Editing a nanobody against a Burkholderia prolyl 4-hydroxylase domain protein

The target is a prolyl 4-hydroxylase alpha subunit domain-containing protein from the Burkholderia cepacia complex. The site is a patch of strands and loops with a little helix, and the binder is a 116-residue nanobody. Every structure here is computed, and every effect on binding is a judgment drawn from those models, with nothing measured.

Target sequence: MYSPQYIRHEQPFPWADFSGSLQPEAIARLRESFGELALRKVGRASGPEKAYSFLVCSLVRDSARIHEALPEAWDELVAHFTATAYAKLMLELFGVAGTDALLDVEVFKYTESDWIGPHTDRPERLVTHLFYLNEAWESGFGGLLHLLAAPRTDAVVHTIMPLAPASVAFARSEISWHFVSPVAAGRERLSVRIDLKRRM

Starting nanobody: EVQLVESGGGLVQAGGSLGLSCSASGLLIRFYDMGWYRQAPGKQREFVARIRFYGKTEYADTVKGRFTISRDNAKNTVYLQMNSLKPEDTAVYYCSSQFGGAEPYWGQGTLVTVSS

Predicted starting complex, target first:
């Protein structure tokens, strides 16, 4: 049974931070085999909703595994989070219990100058859960998750370090503004994003 | 609204010094790489100097040792100190701000004229 410890927050919008979502040993194995994943660079320098640049690998799309084989640690991660108990808990946590939802799992790497600008995510998204694999990080490296009261980078209410074993989750809404600040040269910011989205 | 407003341009004799500043509104420069570019009559805009959000500075070879870029995040302002000015430094100087790999914002420019 998935039963993490968490603290719920209401400002600037409903979100939660979690402790112990993954054991330290699991995080280390994920980090050690990260290079076996085939990430590709994606980005958009400008656009009506958001601009971004980062490396990404999709592991699960619409509740279906994309790759026949994954490194053992990543296969275990996918099996763990695609279990019904995880989705049920996360939907209940944010008041959307009983919603028929699809799950996506994506892996991200941000390197020099990679970022994602202020956005609220696509409307079909219900809950986003982000967890971090970085063993050490400093605020001067950039790559911090900023939760915003408005669609502007000067409206920061909370800032979250992308440090293992932290994870954060939030419900998508018209006000769930957030961004990841650009990453300094020589740094690699590693994360996993799990999205629960309504079936369309 | 994002606005970048340059100031400090003017006429100066060769060998002299001039300080430019760029005040930003609608953004916090602490997240941005800030830069200066210039465009002389009949020429393409060229890079002059950049200061990364994490403090690293970069300069065009033609200005190294003579120009210094700096930033004051508390005042939301970036500066260009220009020393040992030459007639070939005559140009309109533009401030830029860039958020990671996004398209930059630009100021309207300030004219610097270096007389011989």
């Amino acid at each position: 049974m998935y039963s993490p410890q968490y603290i719920r927050h209401e400002q600037p919008f409903p979100w939660a931070d979690f402790s112990g979502s993954l054991q330290p040993e699991a995080i280390a194995r994920l980090r050690e085999s990260f290079g076996e994943l085939a990430l590709r660079k994606v980005g958009r320098a400008s656009g009506p909703e958001k601009a971004y640049s980062f490396l990404v690998c999709s592991l699960v799309r619409d509740s279906a595994r994309i790759h026949e084989a994954l490194p053992e640690a990543w296969d275990e991660l996918v099996a763990h989070f695609t279990a019904t108990a995880y989705a049920k808990l996360m939907l209940e946590l944010f008041g959307v219990a009983g919603t028929d939802a699809l799950l996506d799992v994506e892996v991200f790497k941000y390197t020099e100058s990679d970022w994602i600008g202020p956005h609220t995510d696509r409307p079909e998204r219900l809950v986003t859960h982000l967890f971090y694999l970085n063993e050490a990080w400093e605020s001067g490296f950039g790559g911090l998750l900023h939760l915003l009261a408005a669609p502007r980078t000067d409206a920061v209410v909370h800032t979250i370090m992308p440090l293992a074993p932290a994870s954060v989750a939030f419900a998508r809404s018209e006000i769930s503004w957030h961004f990841v600040s650009p990453v300094a040269a020589g740094r690699e910011r590693l994360s996993v994003r799990i999205d629960l989205k309504r079936r369309m | 609204e994002v606005q970048l407003v340059e100031s400090g341009g003017g006429l100066v004799q060769a060998g002299g010094s001039l300080g430019l500043s760029c005040s930003a509104s609608g953004l916090l420069i602490r997240f941005y790489d800030m830069g200066w570019y210039r465009q002389a009559p009949g020429k393409q805009r060229e890079f002059v100097a950049r200061i990364r959000f994490y403090g690293k500075t970069e300069y065009a070879d033609t200005v190294k040792g003579r120009f210094t870029i700096s930033r004051d995040n508390a005042k939301n302002t970036v500066y260009l100190q220009m020393n040992s000015l030459k007639p070939e430094d005559t140009a309109v100087y533009y401030c830029s701000s860039q958020f990671g790999g996004a398209e930059p914002y630009w100021g309207q420019g300030t004219l610097v004229t270096v007389s011989s």

Numbering runs sequentially along each chain, without an antibody scheme. At the start, the binder's CDR1 sets F31 against target H146, T153, F179 and S181, while CDR2 brings F53 to target F141, G142 and P182 through A184. CDR3 lies along target W115. Each mutant is compared with the baseline, the best design up to that point.

What do G100Q and G101Y together do to binding? It is predicted to become much weaker. In the baseline's CDR3, G100 grazes target S113, W115 and P182, and G101 makes a backbone hydrogen bond with target S113. The mutant has no reliable placement. Glycine fits tight spaces and unusual turns, so either larger side chain could be disrupting the loop.

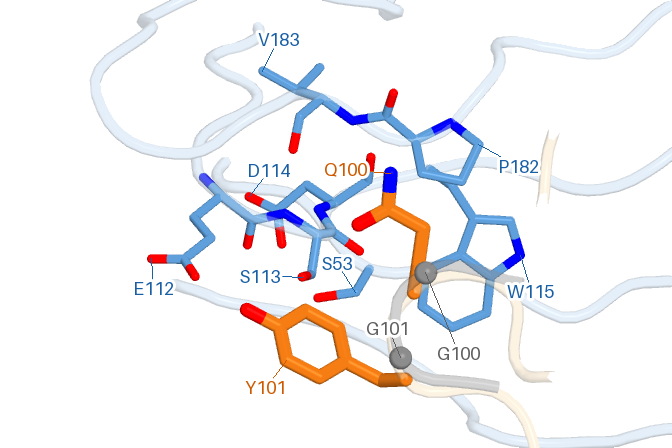
G100Q and G101Y overlaid on the baseline pose near target S113, W115 and P182, with old side chains gray, new ones orange and target residues blue. Each close-up shows one of several predicted models, with close polar atoms joined by dashes; only those that persist from model to model count as bonds in the text.

If Y54I goes into the binder, is the complex more or less stable? Far less stable, by prediction. The CDR2 tyrosine rests against target A184, and with isoleucine no convincing complex emerges. A branched side chain may be a poor substitute for a flat ring here, even though it is hydrophobic.

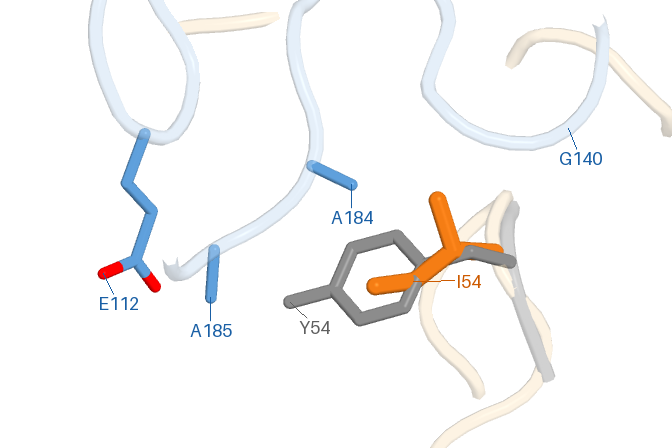
Y54I overlaid on the baseline pose near target E112 and A184.

What should we expect Y54E to do to binding strength? Probably weaken it greatly. Glutamate still reaches target A184, but the binder shifts, F99 leaves target T153, and G101 loses its bond to target S113. Since isoleucine also fares badly, the missing ring is a likelier shared cause than charge alone.

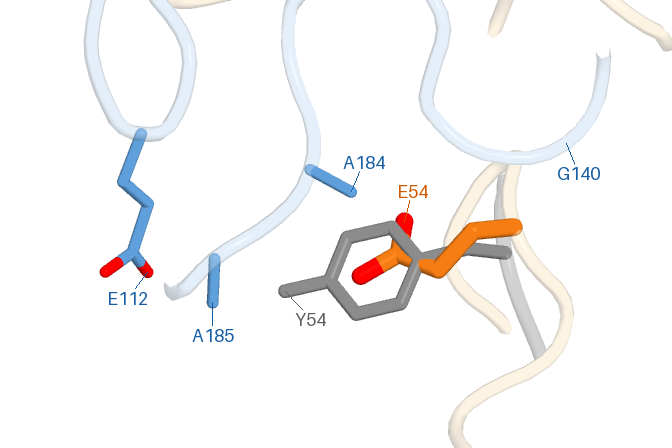
Y54E beside target E112, A184 and A185.

Does pairing Y54G with E103F strengthen the binder's hold? No, predicted binding gets much weaker. The baseline has Y54 on target A184 and a backbone hydrogen bond from CDR3's E103 to target A45, while the mutant cannot be placed with confidence. That fits a need for the ring at 54, but leaves the effect of E103F unknown.

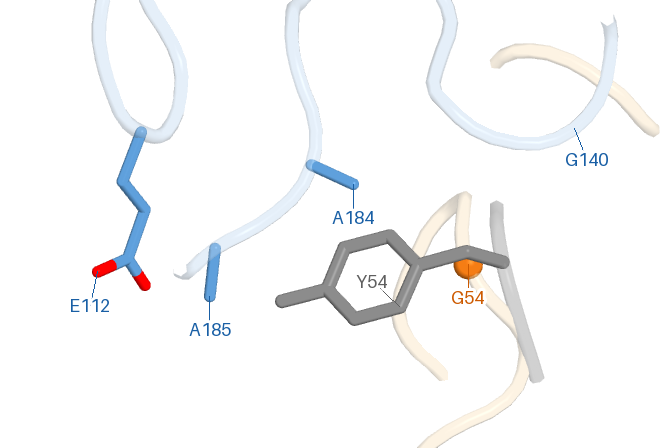
Y54G overlaid on the baseline pose near target G140 and A184.

Do R52N and F53S make the nanobody bind better? No, it is predicted to bind far worse, with no dependable pose. In CDR2, R52 only brushes target E112, whereas F53 covers target F141, G142, P182, V183 and A184. Serine could hardly cover that largely nonpolar surface, which makes F53S the likelier culprit, though the edits are not separated.

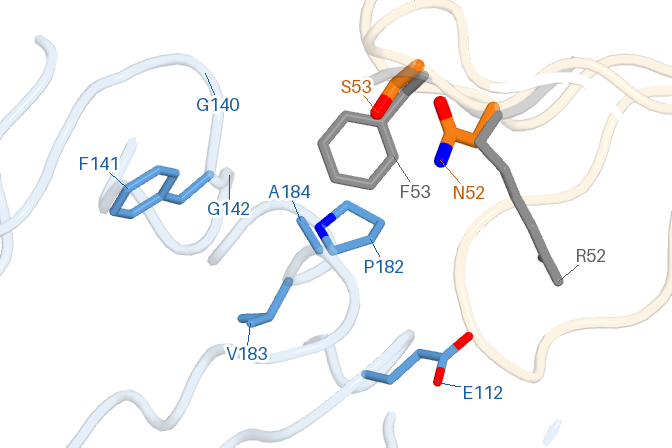
R52N and F53S overlaid on the baseline pose near target E112, F141, P182 and V183.

What consequence do F99Y and G101Y have for binding? The prediction is a large loss. CDR3's F99 sits against target W115, T153, F179 and P182, and G101 bonds to target S113, but the mutant finds no clear position. An added hydroxyl at 99 may be hard to bury, although G101Y also appears in the first mutant and could be responsible.

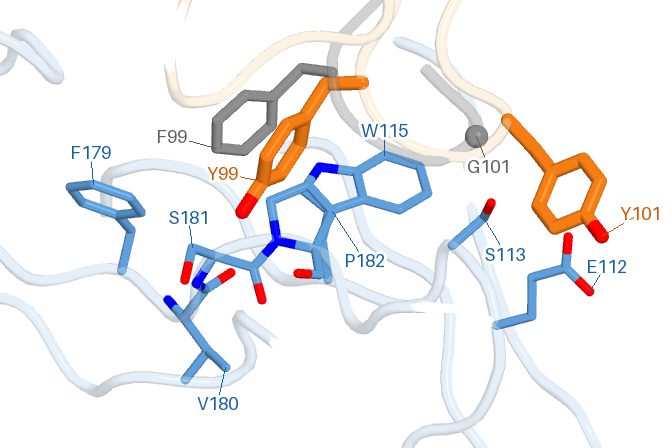
F99Y and G101Y overlaid on the baseline pose near target S113, W115, F179 and P182.

With F99L, is the complex more or less stable? More stable in the prediction, and this mutant becomes the baseline. Leucine keeps target W115 and P182 while giving up T153 and F179, and G101's bond to target S113 goes too. In exchange, CDR1 engages target T153: the L28 backbone hydrogen bonds to it, and Y32 both bonds to it and leans against it. The smaller hydrophobic side chain plausibly leaves room for CDR1 to settle in.

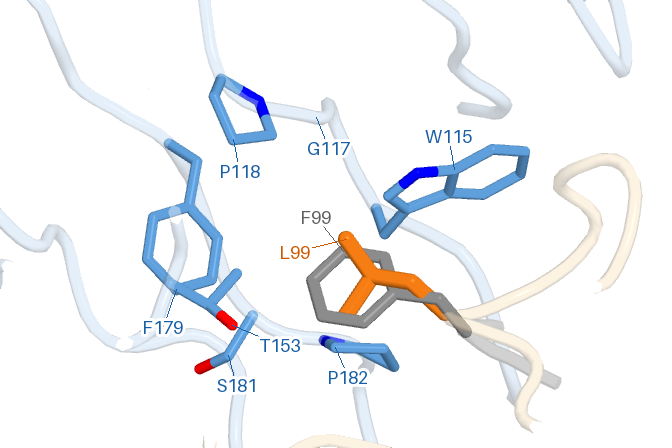
F99L among target W115, T153, F179 and P182.

What would A102I be expected to do to binding? Probably weaken it severely. This CDR3 alanine lies against target W115, and the isoleucine version yields no trustworthy pose. The space beside the tryptophan may admit a methyl group but little more.

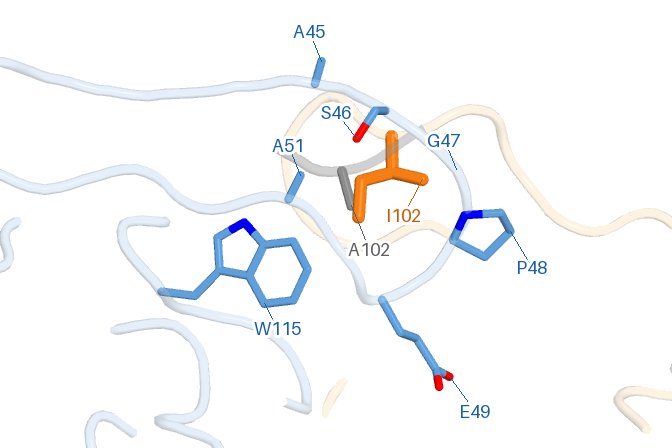
A102I overlaid on the baseline pose near target A45, A51 and W115.

Does G100S tighten the hold on the target? No, modelled binding is much weaker. Where glycine made only glancing contact, serine meets target S113 and forms a backbone hydrogen bond to target W115, and binder Y54 gains a bond to target E112. However, L28 loses its bond to target T153 and F53 comes off target G142. New contacts can accompany a poorer design, perhaps because they pull other loops out of place.

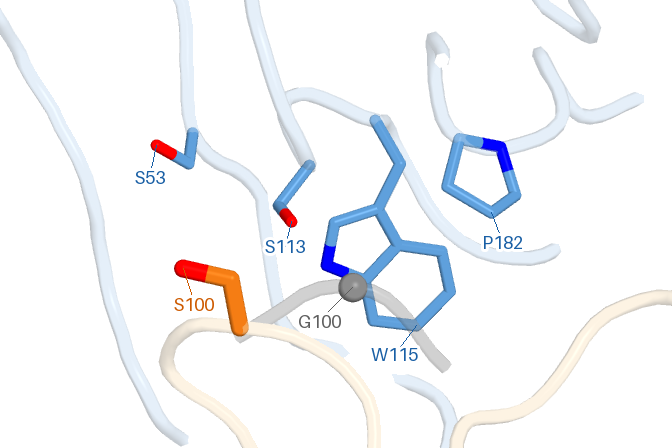
G100S beside target S113, W115 and P182.

Do L27D and G101S improve binding? No, the mutant is predicted to bind much worse. CDR1 position 27 goes from skimming target T153 and D154 to resting on D154. Position 101 trades faint contacts for hydrogen bonds to target S46 and W115. The binder shifts, moving L28 off target T153 and D154 onto H146, V156 and F179, while F31 loses target H146. Placing two aspartates together may be unfavorable, but either edit could drive the change.

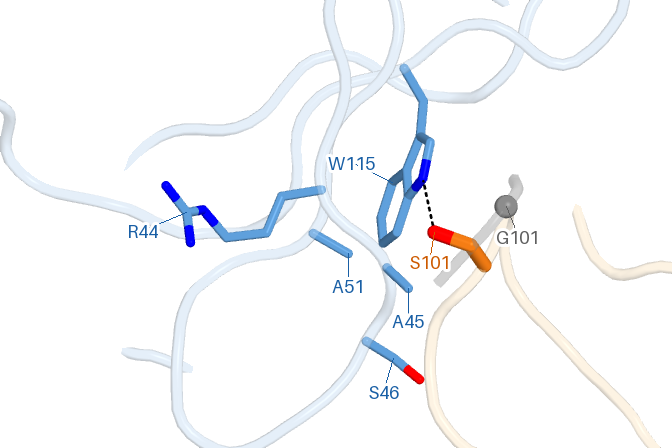
G101S near target A45, S46 and W115.

What follows from combining F31Y with L99F? Predicted binding falls sharply. Tyrosine at 31 keeps target H146, T153 and F179 but drops V156 and S181, both touched by the baseline's phenylalanine. F99 regains target F179, the pose moves, and target T153 loses its bond with L28 and its snug contact with Y32. This undoes an earlier gain, so the hydroxyl at 31 cannot take all the blame.

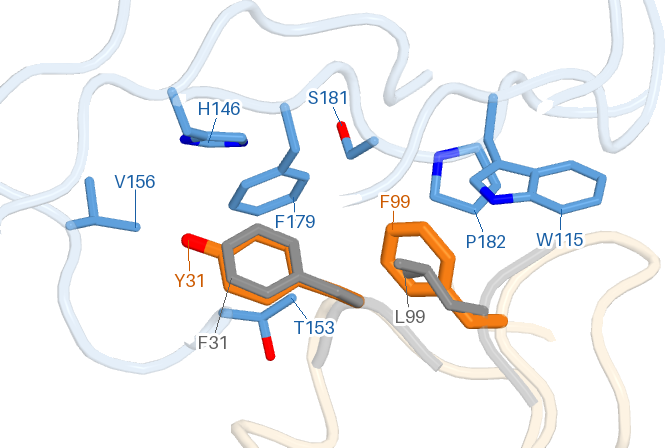
F31Y and L99F among target W115, H146, T153 and F179.

Would F31S leave the complex more or less stable? Much less stable, the models suggest. Phenylalanine spans target H146, T153, V156, F179 and S181, whereas serine only grazes S181 and P182. Binder L28 also loses its bond to target T153. This single edit suggests that a large side chain at 31 anchors CDR1.

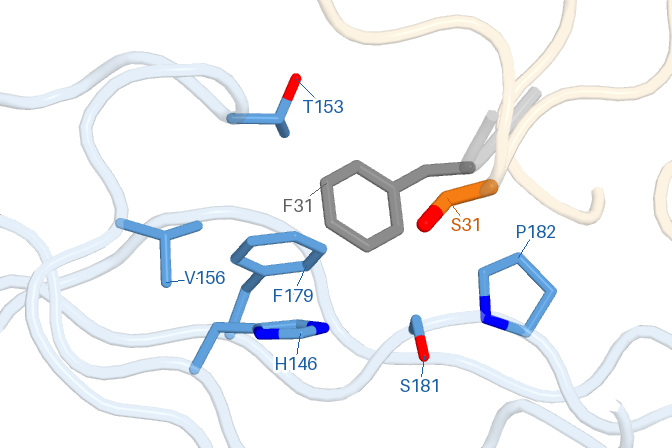
F31S facing target H146, T153, V156 and F179.

What should R30K and Q98R do to binding strength? Probably strengthen it, and both edits are carried into the baseline. Neither CDR1 position 30 nor CDR3 position 98 touches the target consistently, before or after. The contacts do not explain the gain, and neither edit can be credited alone.

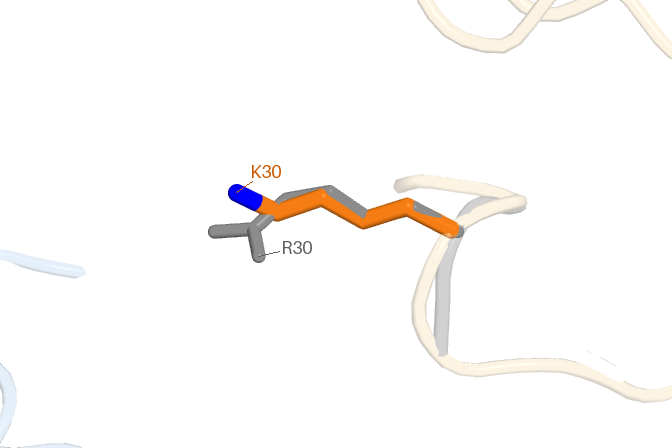
R30K, with no target residue close enough to be drawn.

Does L99G strengthen the binder's grip? No, computed binding becomes far weaker. Leucine sits against target W115 and P182, while glycine scarcely reaches W115. Binder Y32 picks up that tryptophan, but A102 loses it, and F53 loses target F141 and G142. Position 99 seems to need moderate hydrophobic bulk, with phenylalanine a little too much and glycine far too little.

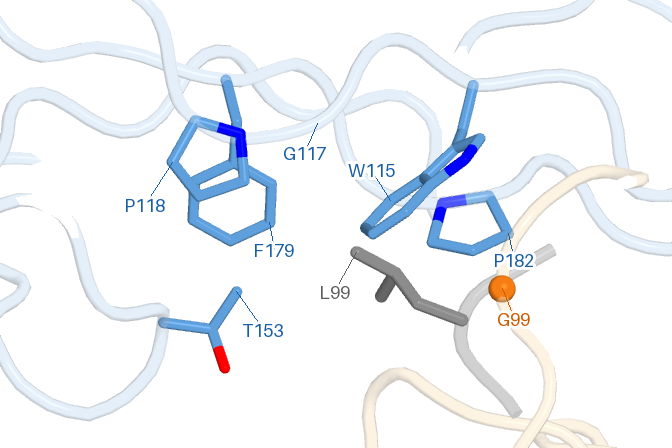
L99G near target W115, F179 and P182.

Do F31L and F53L make it bind better? No, predicted binding is far worse, and the binder has no settled position. The baseline's rings cover the target surfaces around H146 and F179, and around F141 and P182. Leucine keeps the hydrophobicity but may lack the breadth for one or both spots.

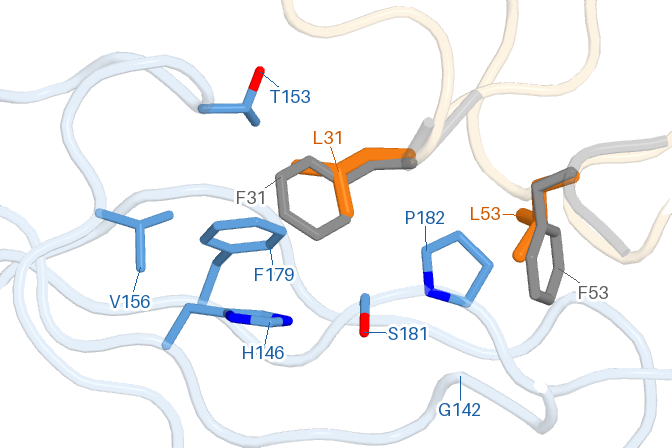
F31L and F53L overlaid on the baseline pose near target G142, H146, F179 and P182.

The best design overall carries R30K, Q98R and F99L. It is predicted to bind far better than the starting nanobody, with a confidently modelled interface.

Final nanobody: EVQLVESGGGLVQAGGSLGLSCSASGLLIKFYDMGWYRQAPGKQREFVARIRFYGKTEYADTVKGRFTISRDNAKNTVYLQMNSLKPEDTAVYYCSSRLGGAEPYWGQGTLVTVSS

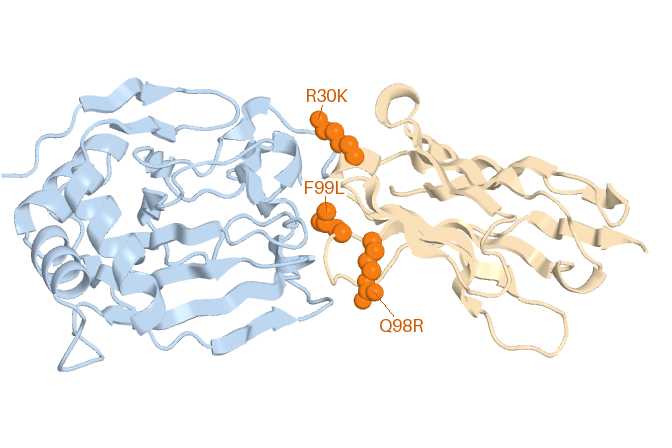
The final complex, with the target pale blue, the binder pale orange and side chains that differ from the start shown as orange spheres.

For this target, the predictions favor a binder with broad aromatic side chains in CDR1 and CDR2: F31 against target H146 and F179, Y54 on target A184, and F53 over target F141 and P182 through A184, though 53 is never changed alone. They favor a medium hydrophobic residue, leucine, at 99 against target W115 and P182, with binder L28 and Y32 hydrogen bonding to target T153. The rest of the CDR3 tip does best small, with G100, A102 and probably G101, beside E103's backbone bond to target A45. K30 and R98 are favored as a pair, for reasons the contacts leave open. The predictions argue against removing the rings at 31, 53 and 54, emptying position 99, crowding target W115, or adding hydrogen bonds at the cost of CDR1's hold on target T153.